How does a small protein grip a helical surface where greasy side chains lie next to polar and charged ones? It must cover the former without stranding the latter. That is the problem posed by UPF0235 protein DWH78_15465 from Planctomycetota, whose site presents tryptophan, leucines and alanines alongside glutamine, glutamate and lysine. All structures and binding effects described here are computed, not measured in a laboratory.

The target, possibly one domain of the protein: MTLSESWASCVKHLRGSVATLSELSAALLQTPDGVVIRVYVQPKARREQIVGMHGDRLKLAVTEPPDKGKATAAVLRLLAASVNIAPSQTETIRGDISRQKDVLLRGLTVPQVAAAILEVLKIAR

The starting 66-residue minibinder: SSEREREIFRMTMRTARELGITSEEDIEILGMIFYLRFRRENGISIEGRNEFQDNFRRRLEREAAQ

Structure prediction before any mutation:
């Protein structure tokens, strides 16, 4: 019984989010080691969250300042939690000191990452 | 595969048809969404996601071969 209401709610959100699915998929690259996700980082935000698409990147907000790698570490922790992997399975491969970062999420597939992120975005809305 | 995995597959294919989703990658994403939602709503870990995805992909390939 409760599953049919949950599924109907999910379908409704997906119907409104088909363009987001395509945009998110374009920010993801499958590699033998895992998935590379292209992100845009907003430091010093009021709260930590996955915001939505920002151009061809996933926008992330973190509360940490940009200095001394604090914002980067927060980004890695947020992504790891969102896709249910350990922080040690994440690493920045491009954009260490840039708001635009490419992050490797080890041991995952694109469907796993995309689904996890879309579920987080639905809950955040 | 279990009856629950077959139920998720059927619901996924129905939803894909309703939304006009035709690519196999996007259908796999949709299946993973329903899997994650089911596990979260029942307080069950997602530890089995690799096995689920493999089984889902195999079933999807069988359907495409018909």
């Amino acid at each position: 019984m409760t599953l049919s209401e949950s599924w109907a709610s999910c379908v409704k959100h997906l119907r409104g989010s088909v363009a987001t699915l395509s945009e998110l998929s374009a920010a993801l690259l499958q590699t033998p080691d895992g998935v590379v996700i292209r992100v845009y980082v907003q430091p010093k935000a009021r709260r930590e969250q996955i915001v939505g698409m920002h151009g061809d990147r996933l926008k992330l907000a973190v509360t940490e300042p940009p200095d001394k790698g604090k914002a980067t570490a927060a980004v890695l922790r947020l992504l790891a939690a969102s896709v249910n992997i350990a922080p040690s399975q994440t690493e920045t491969i491009r954009g260490d000191i840039s708001r635009q970062k490419d992050v490797l999420l080890r041991g995952l597939t694109v469907p796993q990452v995309a689904a996890a992120i879309l579920e987080v975005l639905k809950i955040a809305r | 595969s279990s009856e629950r995995e077959r139920e998720i597959f059927r619901m996924t294919m129905r939803t894909a048809r309703e939304l006009g989703i035709t690519s196999e990658e996007d259908i796999e994403i949709l299946g993973m969404i329903f899997y994650l939602r089911f596990r979260r709503e029942n307080g069950i870990s997602i530890e089995g996601r690799n096995e689920f995805q493999d089984n889902f992909r195999r079933r999807l390939e069988r359907e495409a071969a018909q």

The binder's first helix lies against target Trp7 and Val11, its second runs across target Pro111, Ala115 and Glu119, and its third meets target Thr109 and Gln112. Each mutant carries substitutions in the binder and is compared with the template, the best design so far.

Does binding get better or worse with glutamate 28 to tyrosine and arginine 40 to lysine? Much worse, the prediction says, and no reliable complex emerges. In the template, Glu28 rests on target Pro111 and Arg40 forms a salt bridge with target Glu119. Tyrosine adds bulk and lysine keeps the charge with less reach, but either could be responsible.

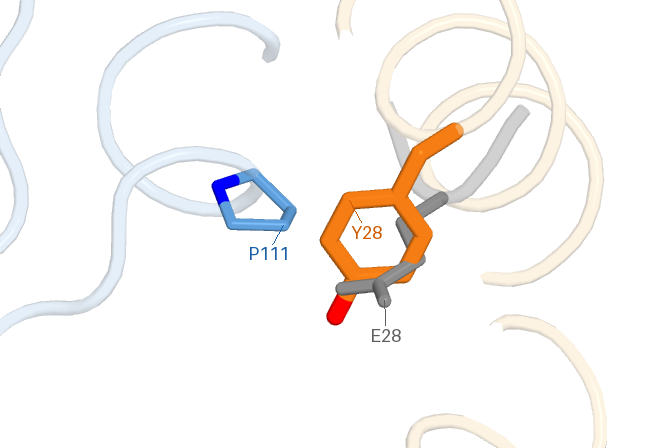
Glutamate 28 to tyrosine beside target Pro111, with the old side chain gray, the new one orange and target residues blue, as in all the close-ups. Each close-up shows one of several predicted models, with close polar atoms joined by dashes; some don't hold up in repeat predictions, and the text doesn't count them.

True or false: methionine 11 to lysine with arginine 49 to glutamate boosts affinity? False; predicted affinity falls steeply. Met11 covers target Trp7, while Arg49 hydrogen-bonds to the backbone of target Val83 and Asn84, donating bonds that glutamate cannot. The binder docks differently, with Lys11 lacking a steady partner and Glu49 against target Val18.

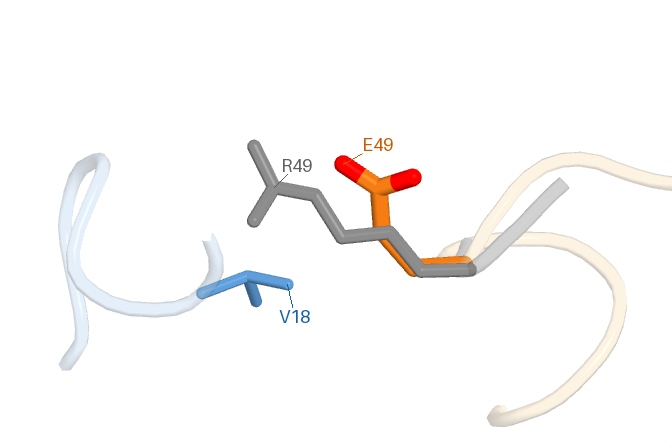
Arginine 49 to glutamate near target Val18, with the old binder laid onto the new pose.

Is leucine 30 to methionine with arginine 37 to lysine a good idea? A bad one; modelled binding drops. Met30 settles against target Leu14, which leucine only grazes. Lys37, however, lies against target Ser9 and Cys10 without arginine's salt bridge to target Glu119, suggesting that charge alone is not enough here.

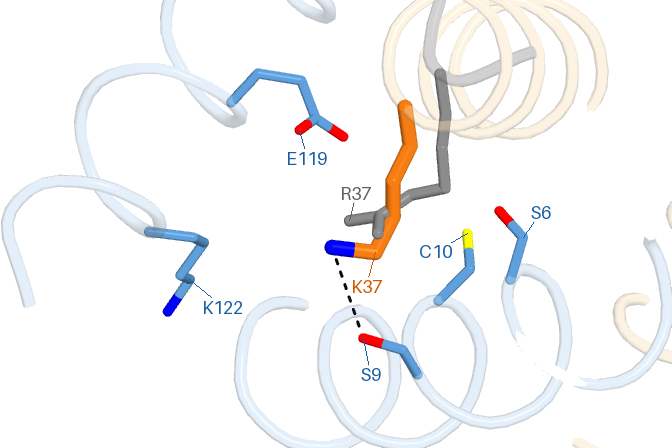
Arginine 37 to lysine among target Ser6, Ser9, Cys10, Glu119 and Lys122.

Were the binder to carry isoleucine 8 to leucine and glutamate 41 to aspartate, how would it fare? Likely on par with the template, which stays. Position 8 leaves target Trp7, and the shorter Asp41 gives up a hydrogen bond to target Ser6. Binder Arg14 and Glu18 now lean on the tryptophan and binder Ile33 reaches target Leu14, perhaps compensating.

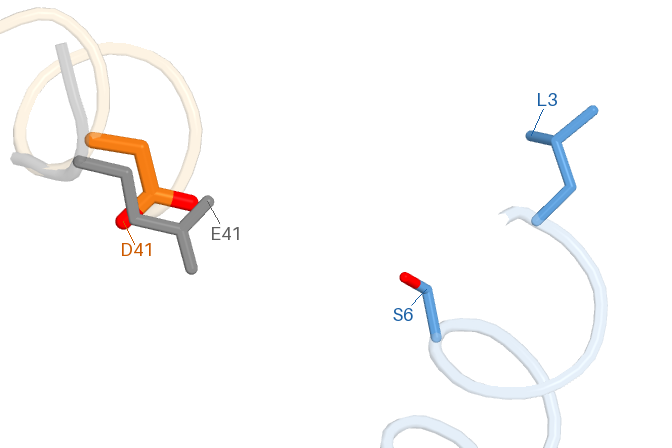
Glutamate 41 to aspartate near target Leu3 and Ser6.

What about threonine 15 to alanine with alanine 64 to leucine, better or worse? Better, by prediction, and this becomes the template. Thr15 touches target Val11, whereas the smaller Ala15 meets target Trp7. Binder Ile8 leaves that ring, but the backbone of binder Met11 gains a hydrogen bond to it. Alanine may make room for the tryptophan, although Leu64, which has no steady target contact, could also contribute.

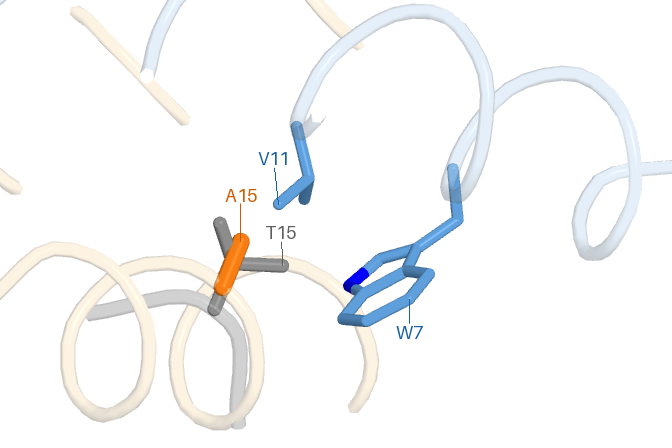
Threonine 15 to alanine beside target Trp7 and Val11.

True or false: isoleucine 33 to alanine with glutamine 53 to histidine strengthens binding? False; computed affinity goes down. Ile33 fits against target Ala115 and Leu118, which alanine scarcely reaches. His53 keeps glutamine's hydrogen bond to target Gln112 but loses the one to target Thr109. Both the thinner packing and the missing bond could matter.

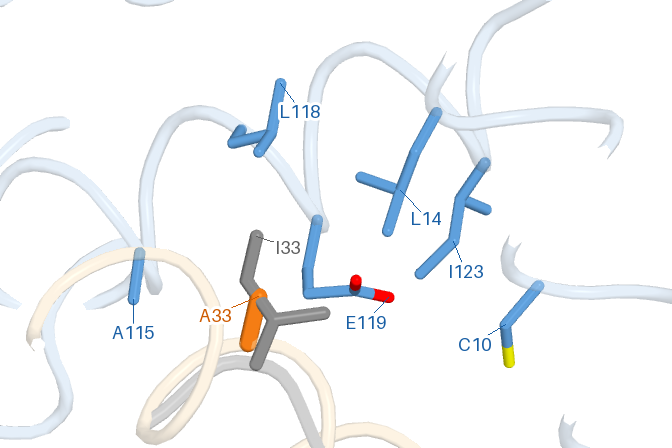
Isoleucine 33 to alanine amid target Leu14, Ala115, Leu118 and Glu119.

Phenylalanine 38 to alanine with asparagine 50 to glutamine: good idea or bad? Good; predicted affinity rises, and both enter the template. Ala38 gives up most of phenylalanine's contact with target Leu3, while Gln50 retains the hydrogen bond to target Gln112. The longer amide may fit more comfortably, but these contacts do not explain the gain.

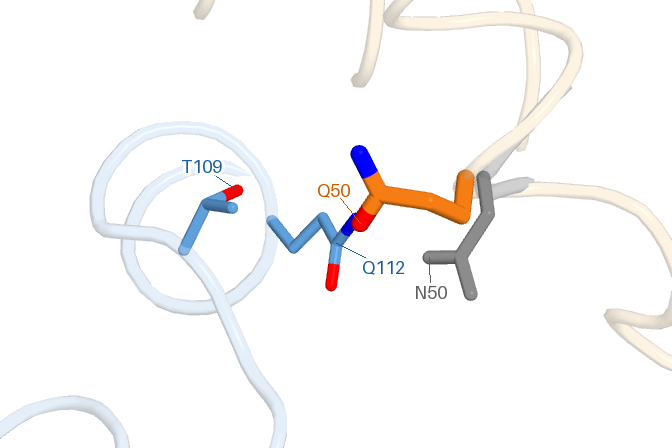
Asparagine 50 to glutamine near target Thr109 and Gln112.

How would arginine 4 to aspartate with isoleucine 33 to histidine fare? Far worse than the template, according to the model. Asp4 loses arginine's contact with target Leu3. The binder adopts another pose, in which His33 abandons target Ala115 and Leu118 and hydrogen-bonds to the target's Asp33. A polar ring probably suits the original greasy patch poorly.

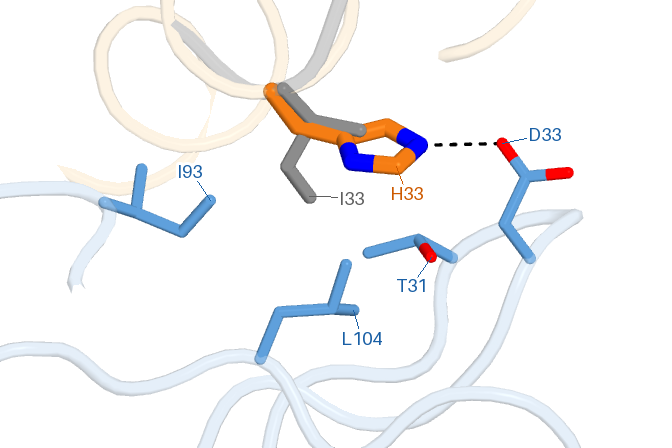
Isoleucine 33 to histidine near target Thr31, Asp33, Ile93 and Leu104, with the old binder laid onto the new pose.

Does binding improve or worsen with arginine 14 to glutamate and arginine 37 to histidine? It is predicted to worsen greatly, leaving no trustworthy pose. In the template, Arg14 lies on target Trp7, and Arg37 pairs with target Glu119 and bonds to the backbone of target Ser6. Histidine, shorter and mostly neutral, is unlikely to do both, and glutamate may suit an aromatic ring less well.

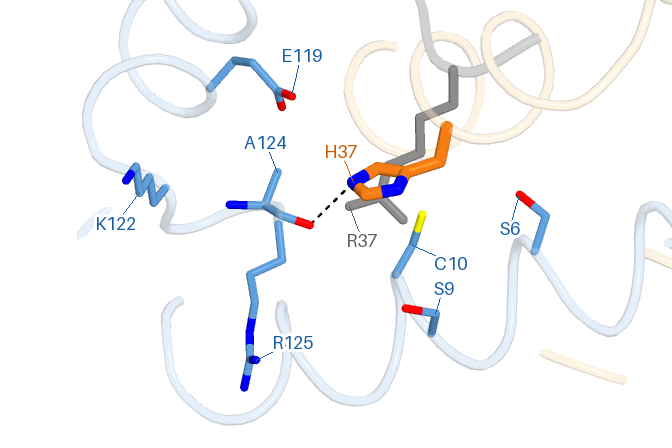
Arginine 37 to histidine among target Ser6, Cys10, Glu119 and Lys122.

True or false: arginine 40 to leucine with glutamine 53 to arginine raises affinity? False; the prediction is far poorer, with no dependable docking. Leucine cannot preserve Arg40's salt bridge to target Glu119. Arginine at 53 puts a longer, charged group where a neutral amide bonds to target Thr109 and Gln112.

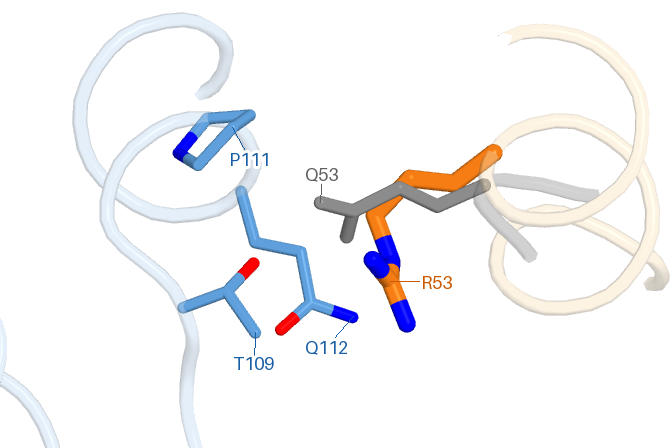
Glutamine 53 to arginine beside target Thr109, Pro111 and Gln112.

Is glutamate 18 to arginine with glutamine 53 to leucine a good idea? No; expected binding drops sharply and the pose becomes uncertain. Glu18 touches target Trp7 and pairs with target Arg15, which would tend to repel another arginine. Leucine's side chain cannot make Gln53's hydrogen bonds, so both substitutions remove polar partners.

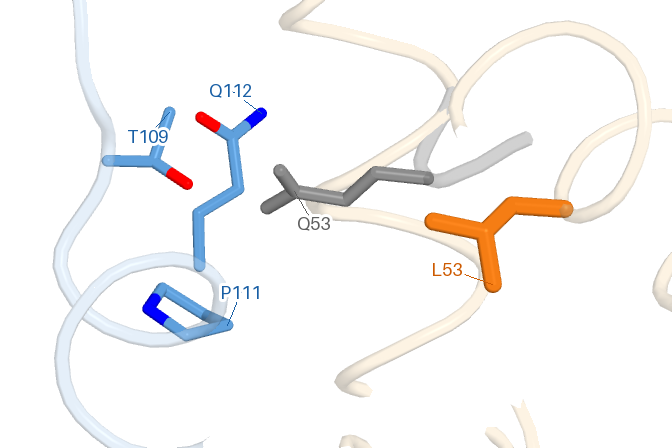
Glutamine 53 to leucine near target Thr109, Pro111 and Gln112, with the mutant laid onto the template's pose.

With isoleucine 44 to arginine and aspartate 54 to arginine, how would the binder fare? Likely better, and this mutant is the new template. Neither position, in a loop and the third helix respectively, steadily touches the target before or after, so any effect is presumably indirect. Binder Glu18 takes over from the backbone of binder Met11 in hydrogen-bonding to target Trp7, and binder Ile21 and Met32 gain contact with target Val18 and Gln112 respectively.

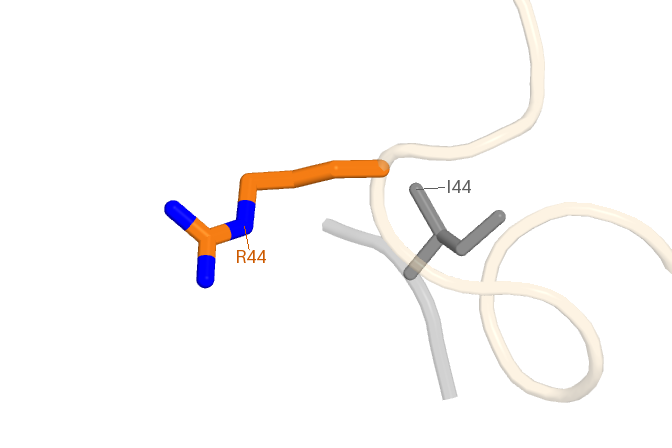
Isoleucine 44 to arginine, with no target residue close enough to draw.

Is binding better or worse with glutamate 41 to tyrosine and glutamine 53 to serine? Much worse, most likely. Glu41 only brushes target Thr2, and tyrosine finds no lasting partner. Ser53 still bonds to target Gln112 but no longer to target Thr109, probably because it is too short to span them.

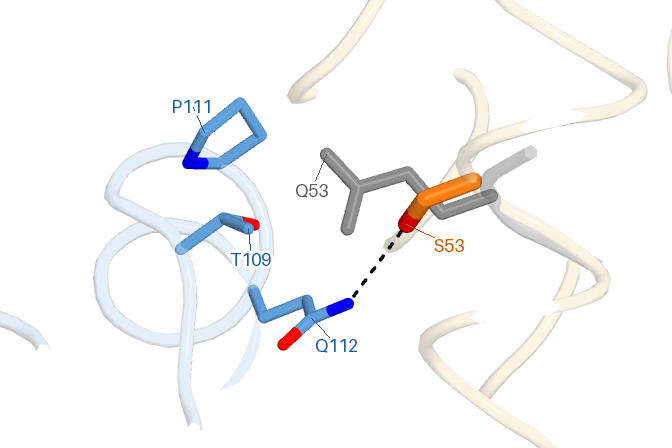
Glutamine 53 to serine beside target Thr109, Pro111 and Gln112.

True or false: isoleucine 33 to leucine with glutamine 50 to arginine tightens binding? False; modelled affinity plunges. Leu33 touches target Cys10 and Glu119 but loses isoleucine's hold on target Leu14, Ala115 and Leu118, hinting that shape matters as well as greasiness. Arg50 keeps Gln50's bond to the backbone of target Gly107 but drops the one to target Gln112.

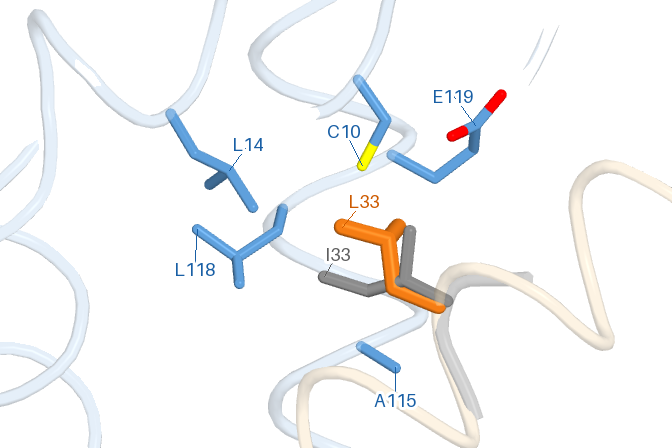
Isoleucine 33 to leucine amid target Cys10, Leu14, Ala115, Leu118 and Glu119.

Arginine 37 to asparagine with glutamate 41 to histidine: good idea or bad? Bad; predicted binding falls a long way. Asn37 hydrogen-bonds to target Glu119 and Lys122, removing the like charge beside that lysine but sacrificing the salt bridge. His41 has no steady contact, and binder Ile33 slips off target Leu14. Neutral bonds seem a poor trade for the ion pair.

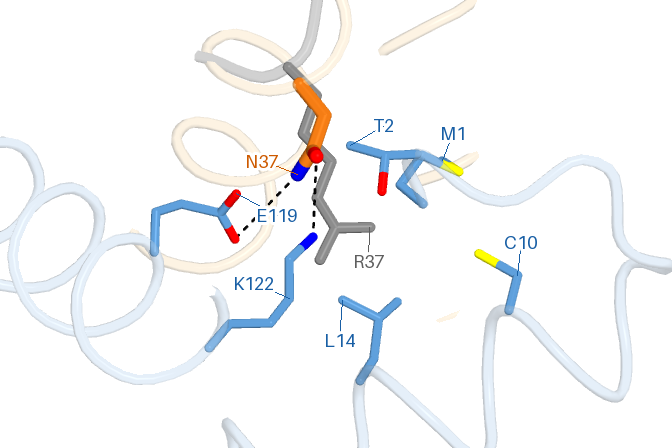
Arginine 37 to asparagine near target Met1, Cys10, Glu119 and Lys122.

Were it to carry methionine 11 to alanine and leucine 30 to glutamate, how would the binder do? Far worse in the computation, with no convincing complex. Alanine removes most of the side chain that covers target Trp7. Glutamate places a charge near the greasy target Leu14, which Leu30 lightly touches, and burying it could be costly.

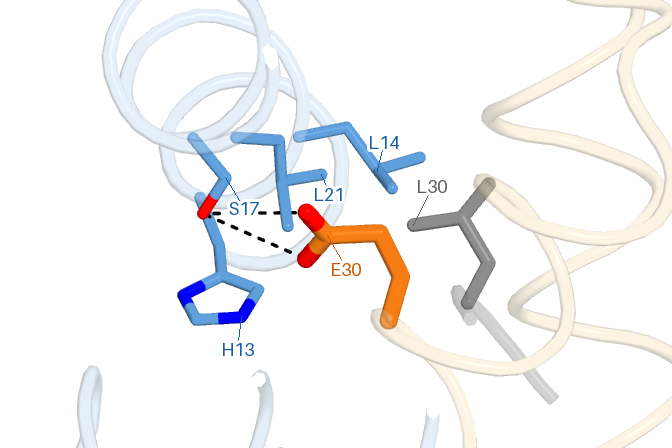
Leucine 30 to glutamate near target His13, Leu14, Ser17 and Leu21.

Does binding get better or worse with arginine 40 to tyrosine and glutamine 53 to methionine? Much worse, by prediction, and no pose can be trusted. Tyrosine lacks the charge that pairs Arg40 with target Glu119. Methionine resembles glutamine in size but lacks the amide that engages target Thr109 and Gln112.

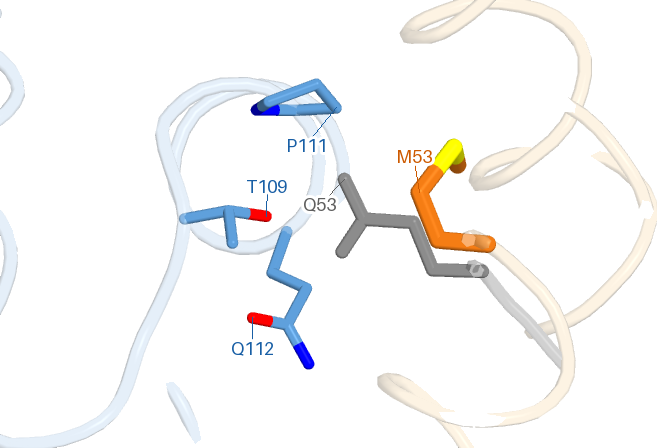
Glutamine 53 to methionine beside target Thr109, Pro111 and Gln112.

The best design carries Ala15, Ala38, Arg44, Gln50, Arg54 and Leu64. It is predicted to bind far better than the starting binder, with a confidently modelled interface.

Its sequence: SSEREREIFRMTMRAARELGITSEEDIEILGMIFYLRARRENGRSIEGRQEFQRNFRRRLERELAQ

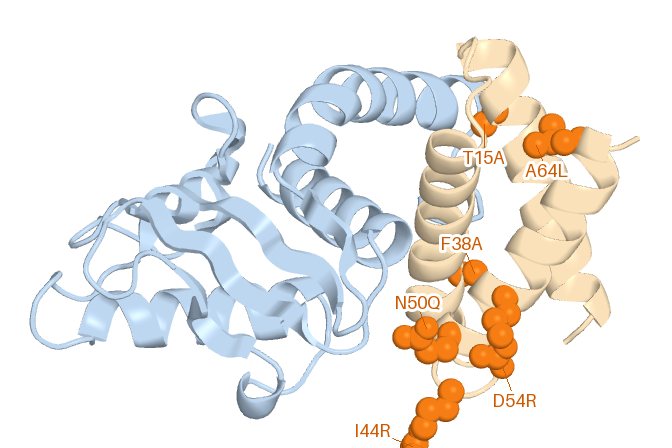
The whole final complex, with the target pale blue, the binder pale orange and side chains that differ from the start as orange spheres.

What, then, does this target want? Because substitutions come in pairs, each preference is an inference. The predictions favor a hydrophobic center, with binder Ile33 against target Leu14, Ala115 and Leu118, supported by binder Leu19, Ile29, Met32, Phe34 and Leu36. Around target Trp7 they favor binder Met11, Arg14, a small Ala15 and a hydrogen-bonding Glu18.

At the polar edges, they favor arginines at binder positions 37 and 40 facing target Glu119, and at 49 for the backbone of target Val83 and Asn84. Glutamines at 50 and 53 suit target Gln112 while reaching target Gly107 and Thr109 respectively. Binder Ile8, Phe38 and Glu41 appear more dispensable.

The predictions argue against putting charge into the greasy center, removing the salt bridges, or replacing the amide at 53. Even lookalikes, lysine for those arginines at 37 and 40 or leucine for isoleucine at 33, appear only in mutants expected to bind less well.